Q: The target is a DUF2000 domain-containing protein from Alphaproteobacteria: MQEDLRLAIIVNPELPLGLLANTVGTISIGLGAKLPYIAARQLTDKSGTAIDISSDRPVPVLQADAETIRSIVLKAASFEERQAVVAFPAFARSMHVYAEYEKTFPDKELSSETIDGVGIAGPAKWVRSLTGSLKLLR

The starting nanobody, numbered sequentially along its chain, is: QVQLVESGGGLVQAGGSLRLSCAASGSISDLDIAGWYRQAPGKQRELVAAIIFEGNIDYADSVKGRFTLSRDNAKNTVYLQMNSLKPEDTAVYYCNVQSIGSYWGQGTQVTVSS

This is the structural model for those sequences.
């Protein structure tokens, strides 16, 4: 376990509830895949029922407008010490097959795209510098 | 497992101050989200203040400038200093810690008389 590692998800609160939930959910999967050690355990209850852990640490879900989310994505992507940057651009909403998303992505420029959400992971000071002014999703 | 015990509630006149304490039976990590929620009769429970990261505190607009949230990790305790109290601050105040799970205290009543 890296004790200095912090995670945060930032999402546009104006998204319809279903899209917002899906955006947070898919970003969470990407973070987990990049950092599998944060969710690599099972827990067993008193009756012997075992489940897989979702995360070994809190993952605050913060809110910001689309412009702020885009800025965070671009700043985070350029930082050498980042451990994960998982973005969900708005054009991904219409991609029904992952292979099409992969083929389309190189034709896009993130500085010109609406970004619905971003998950970041890295050193505590860095994560705080990107998120310190943001509010929890309400 | 973390058990949370609130204290410091009570009856106070408008304009007065109270300091709520939330003592945890286990360690509170810098990774944990810790803070206070409140629920007035007939209303939904609402966020009052939460520490998300070291030094990042999210206050409800209705309490910003009047309430101060702090944490003492050595004592496993979260504090809410409530100044300039108003009758609309009357509620049951609940401590909350979000770690692997979400843990809640039993609540402490704050009553602000006009």
């Amino acid at each position: 376990m890296q004790e200095d590692l912090r995670l945060a998800i930032i999402v546009n609160p104006e998204l319809p509830l279903g899209l917002l939930a899906n955006t947070v959910g898919t970003i969470s999967i990407g973070l987990g895949a990049k950092l599998p050690y944060i969710a690599a355990r099972q827990l067993t209850d008193k009756s012997g029922t075992a489940i897989d852990i979702s995360s070994d640490r809190p993952v605050p879900v913060l809110q910001a407008d689309a412009e702020t989310i885009r800025s965070i994505v671009l700043k985070a992507a350029s930082f050498e010490e980042r451990q994960a940057v998982v973005a969900f651009p708005a054009f991904a909403r219409s991609m029904h097959v992952y292979a099409e998303y992969e083929k389309t992505f190189p034709d896009k420029e993130l500085s010109s795209e609406t970004i619905d959400g971003v998950g970041i992971a890295g050193p505590a000071k860095w994560v705080r510098s990107l998120t310190g002014s943001l509010k929890l999703l309400r | 497992q973390v058990q949370l015990v609130e204290s410091g509630g009570g009856l106070v006149q408008a304009g007065g101050s109270l300091r709520l304490s939330c003592a945890a039976s286990g360690s509170i990590s810098d990774l944990d989200i810790a803070g206070w929620y409140r629920q007035a009769p007939g209303k939904q429970r609402e966020l009052v203040a939460a520490i998300i990261f070291e030094g990042n505190i999210d206050y409800a607009d209705s309490v910003k400038g009047r309430f101060t949230l702090s944490r003492d990790n050595a004592k496993n305790t979260v504090y809410l200093q409530m100044n300039s109290l108003k009758p609309e601050d009357t509620a049951v105040y609940y401590c909350n810690v979000q770690s692997i799970g979400s843990y809640w205290g039993q609540g402490t009543q704050v009553t602000v008389s006009s």

A: All structures and changes in binding described here are computed, and none has been checked by measurement.

Q: The first replacement is L31D, in the binder's CDR1. The starting design has no reliable placement on the target, so L31 has no known partner. What happens?

A: Predicted binding stays about the same, and the starting design is kept. D31 does lie against the target's R6 and P58, forming a salt bridge with R6, but that pairing alone seems insufficient.

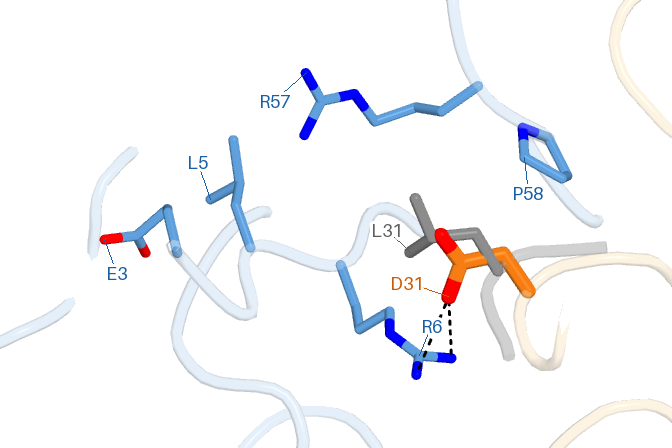
L31D is shown with the target's E3, R6, R57 and P58, with the old side chain gray, the new one orange and target residues blue. Only one of the repeated predictions is pictured each time, with dashes for its possible hydrogen bonds; only those that persist from model to model count as bonds in the text.

Q: What about L31I together with E54D and N56R in CDR2, again with no established contacts for the old residues?

A: The combination is predicted to weaken binding and is dropped. The nanobody still has no dependable position, so there are no contacts to explain the result.

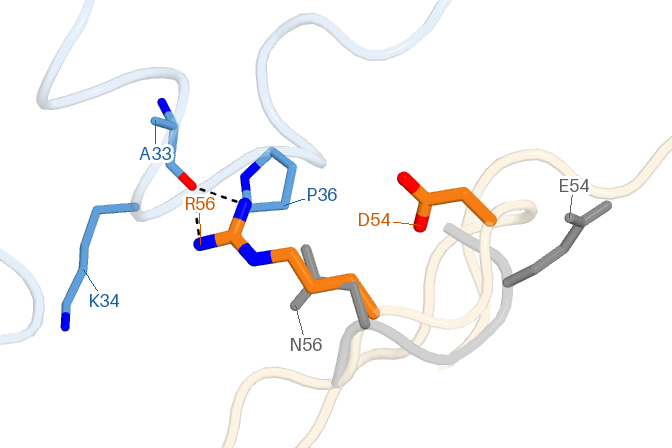
N56R and E54D are shown near the target's A33, K34 and P36, with the old binder laid onto the new pose.

Q: Next come L31M, F53P and I100V, one in each CDR of that same unplaced starting design. How do they fare?

A: They are expected to hurt, and the starting design stays. Placement remains uncertain. Proline may restrict CDR2 while removing a useful aromatic ring, but its effect cannot be separated from the others.

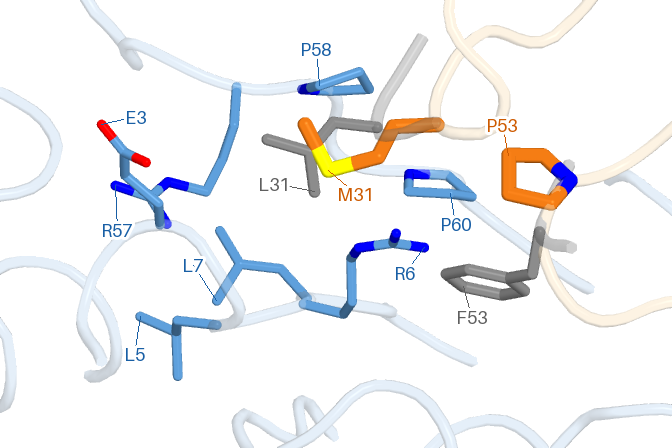
L31M and F53P are shown with the target's R6, L7, P58 and P60.

Q: Suppose the starting design takes L31D along with F53W and G55Y in CDR2, all at positions without known partners?

A: The modelled interaction gets stronger, making this the best design so far. D31 forms a salt bridge with the target's R6 and touches P58. W53 rests against R6, P60 and V127, while Y55 lies along R128 and G132 and hydrogen-bonds to T131. Broad aromatic rings suit proline, valine and the hydrocarbon part of arginine. Since L31D alone made little difference, the rings probably matter, though their individual shares are unknown.

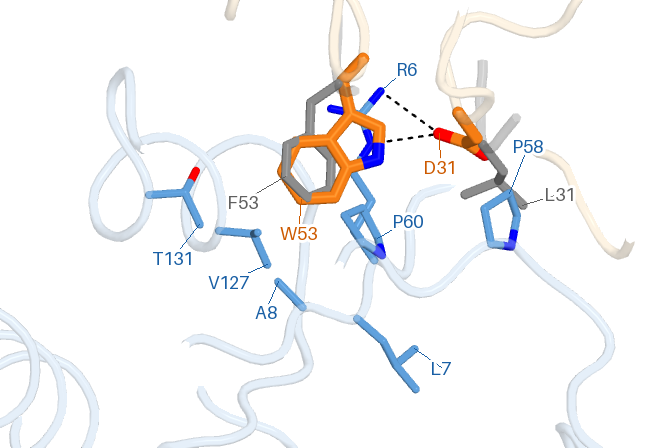
F53W and L31D are shown with the target's R6, P58, P60 and V127.

Q: In that design, D58 of CDR2 lies against the target's K135, forms salt bridges with K135 and R138, and hydrogen-bonds to the backbone of L136. What does D58I do?

A: It is predicted to weaken binding sharply, so D58 stays. The nanobody no longer settles into a trustworthy position. Isoleucine offers neither a negative charge nor a side-chain hydrogen bond, which likely leaves this basic patch without its partner.

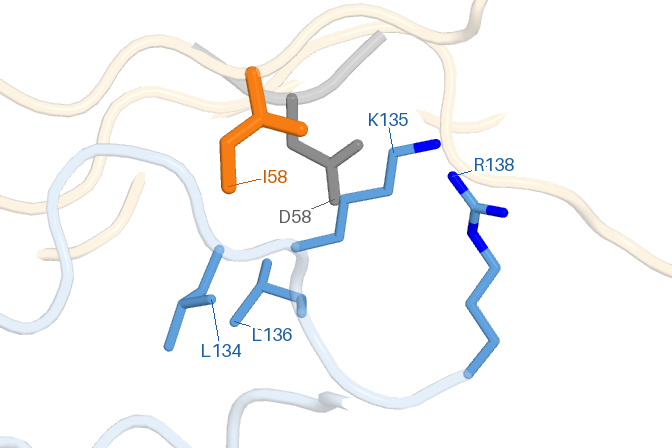
D58I is shown with the target's L134, K135, L136 and R138.

Q: Nearby, the binder's N56 hydrogen-bonds to the backbone of the target's G132 and L134. How does N56L compare?

A: The modelled interaction gets weaker, and N56 is retained. Leucine touches the target's L62 but cannot make those bonds. The binder's E54 gains a salt bridge with the target's R128, yet I52 loses contact with the target's L136, and D58 and Y59 lose their polar links to its K135. The amide probably holds CDR2 in register with this target loop.

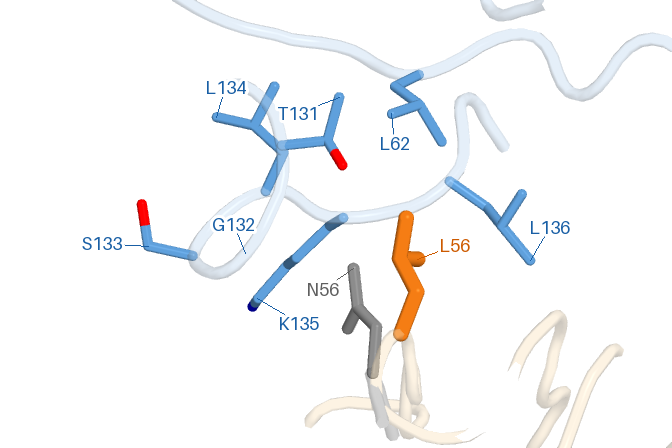
N56L is shown with the target's L62, G132, S133 and L134.

Q: Over in CDR3, Q98 only grazes the target's P58. What is expected of Q98Y?

A: It is expected to help, and it joins the best design so far. Y98 lies against the target's P58 and V59 and hydrogen-bonds to the V59 backbone. The binder's D30 also gains a backbone hydrogen bond to the target's R6, while D31, I33 and Y59 give up contacts with the target's P58, L136 and K135, respectively. Tyrosine likely fits because it covers a nonpolar surface while still offering a polar group.

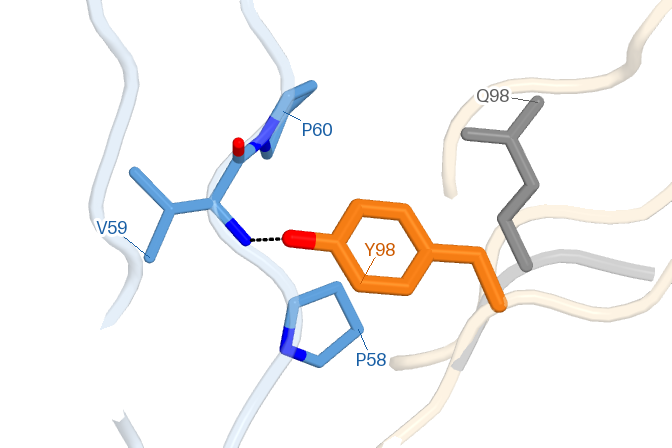
Q98Y is shown with the target's P58, V59 and P60.

Q: Now take I52V, N56A and Y59F in CDR2. I52 touches the target's L136, N56 bonds to its G132 and L134 and touches S133, and Y59 makes a backbone hydrogen bond to its R138. What follows?

A: The modelled interaction gets much weaker, and none of these is kept. No reliable binding arrangement emerges. Losing the N56 amide is a plausible cause, given the leucine result, but the other replacements may contribute.

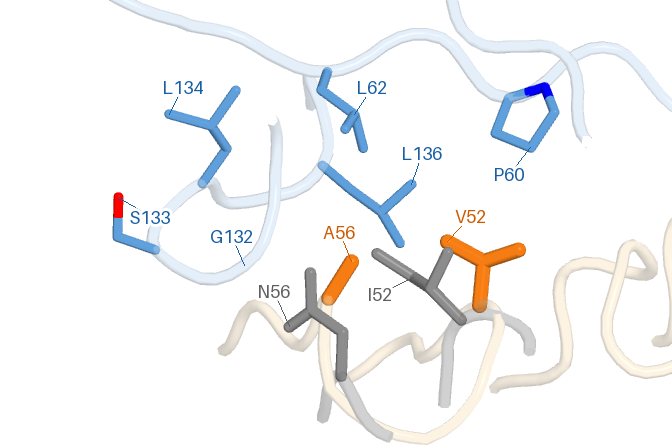
I52V and N56A are shown with the target's G132, S133, L134 and L136.

Q: And A50P and I52T in CDR2, with Y98R? A50 brushes the target's L136, I52 rests against it, and Y98 covers the target's P58 and V59, bonding to the latter's backbone.

A: This set is predicted to be very harmful and is discarded. The nanobody's position becomes uncertain. Proline could distort the strand leading into the CDR2 turn, while threonine and arginine bring polarity to nonpolar surfaces, but no single cause can be picked out.

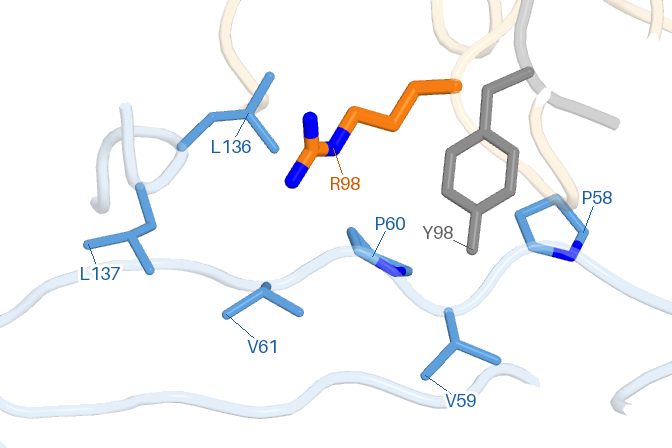
Y98R is shown with the target's P58, V59, P60 and L136.

Q: The binder's I33, in CDR1, sits against the target's P60. What comes of I33L?

A: Binding is predicted to weaken, so isoleucine remains. L33 touches both P58 and P60, and the binder's Y55 gains contact with the target's G132. Those contacts do not explain the decline. Perhaps isoleucine's branching near the backbone suits the local shape better.

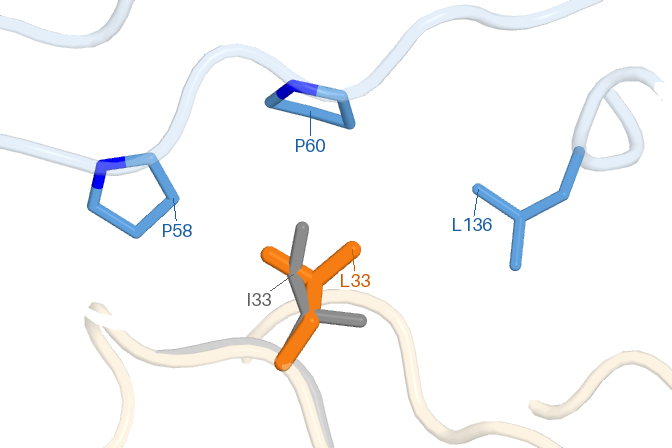
I33L is shown with the target's P58, P60 and L136.

Q: Consider D31I, W53F and Y98Q. D31 pairs with the target's R6, W53 touches its R6, P60 and V127, and Y98 holds its P58 and V59. How does that design do?

A: It is expected to hurt badly and is set aside. The nanobody cannot be placed with any certainty. The design removes a charge partner, shrinks one ring and eliminates another. Tyrosine at 98 was favored on its own, so its loss probably accounts for part of the drop.

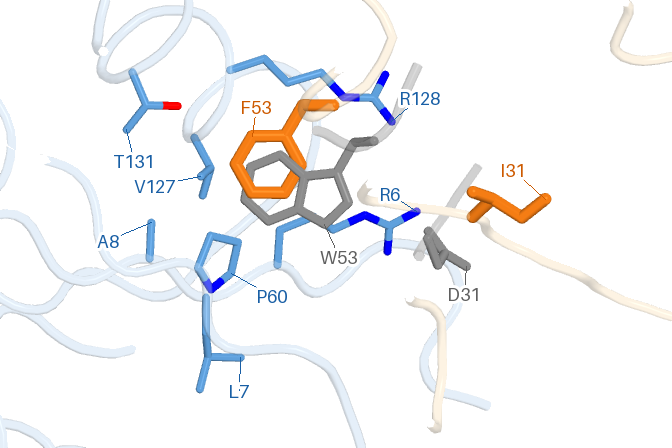
W53F and D31I are shown with the target's R6, P60 and V127.

Q: I100, in CDR3, lies against the target's D56. What about I100D?

A: The replacement is predicted to strengthen binding and is carried into the best design so far. D100 makes only faint contact with the target's S55 and D56. That does not explain the gain, especially with another acid nearby. Removing a greasy side chain from a polar edge is one possibility.

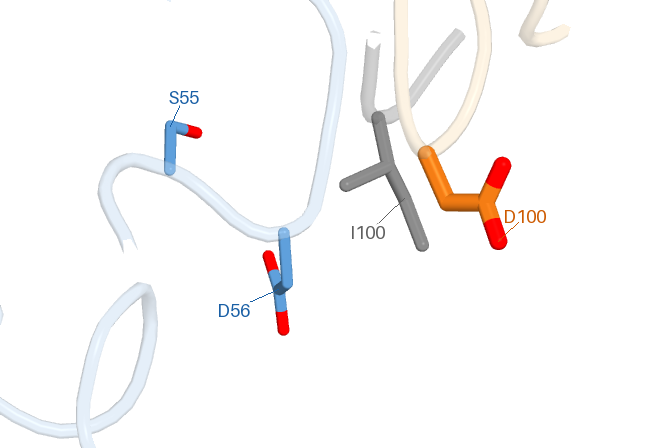
I100D is shown with the target's S55 and D56.

Q: The binder's Y59 reaches the target's R138 through a backbone hydrogen bond. What does Y59M change?

A: It is predicted to be harmless but brings no clear gain, so Y59 stays. M59 just skims the target's K135 and R138, without that bond. Neither the ring nor the bond appears essential.

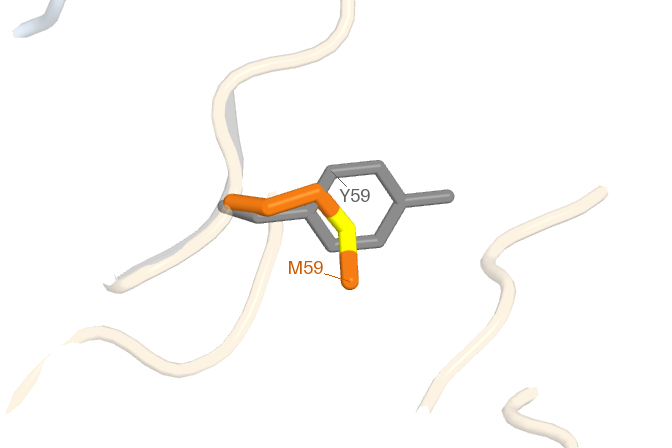
Y59M is shown with no target residue close enough to be drawn.

Q: What about N56I, where the binder's asparagine bonds to the backbone of the target's G132 and L134 and touches S133?

A: The modelled interaction becomes far weaker, and N56 is kept. I56 touches the target's L62 and T131, and the binder's I52 gains contact with the target's P60. However, the asparagine's hydrogen bonds are gone, as is the bond from the binder's Y98 to the target's V59. As with leucine, nonpolar contact seems a poor substitute for bonding to this backbone.

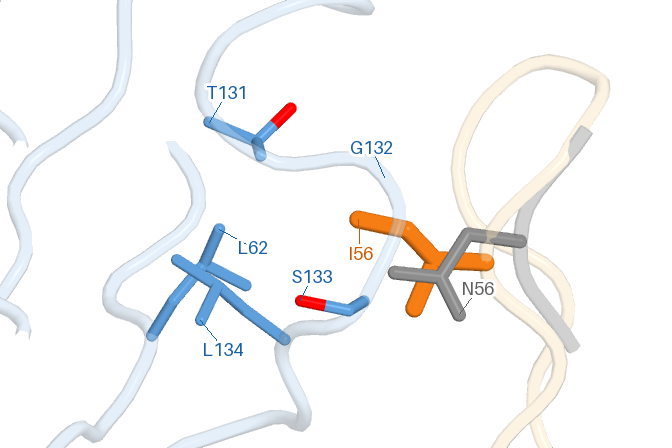
N56I is shown with the target's L62, T131, G132 and L134.

Q: The binder's D100 lightly touches the target's S55 and D56. How does D100N fare?

A: Predicted binding is essentially unchanged, and D100 remains. Asparagine makes the same faint contacts, suggesting that a small polar side chain matters more here than a negative charge.

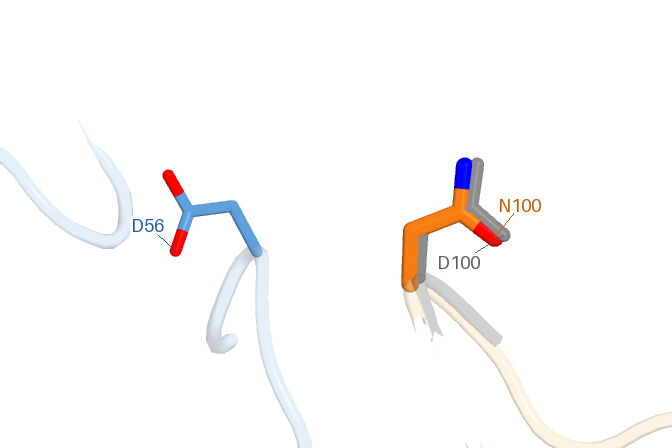
D100N is shown with the target's D56.

Q: Which design is best overall?

A: It carries L31D, F53W, G55Y, Q98Y and I100D. It is predicted to bind far more strongly than the start, with a confidently modelled interface. Its sequence is: QVQLVESGGGLVQAGGSLRLSCAASGSISDDDIAGWYRQAPGKQRELVAAIIWEYNIDYADSVKGRFTLSRDNAKNTVYLQMNSLKPEDTAVYYCNVYSDGSYWGQGTQVTVSS

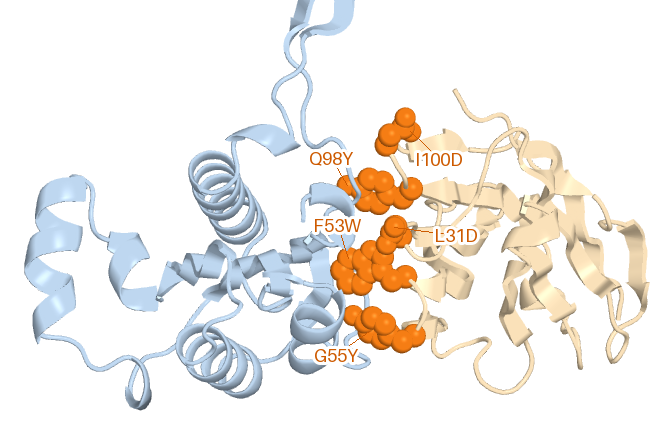
The whole final complex is shown with the target pale blue, the binder pale orange and side chains that differ from the start as orange spheres.

Q: What does this target want from a binder?

A: The predictions favor nonpolar cover flanked by specific polar bonds. The binder's I33, W53 and Y98 cover the target's P58 and P60, with W53 extending to V127, while I52 meets the target's L136. The binder's Y55 lies along the target's R128 and bonds to T131. Acids at binder positions 31, 54 and 58 answer the target's R6, R128 and R138.

The clearest preferences from single replacements are aspartate at binder position 58, asparagine at 56 for the target's loop backbone, tyrosine at 98 and isoleucine over leucine at 33. Position 100 favors a small polar residue, and 59 tolerates methionine. The predictions argue against hydrophobic replacements at 56 or 58, and against giving up the acid at 31 and the large rings at 53 and 98 together.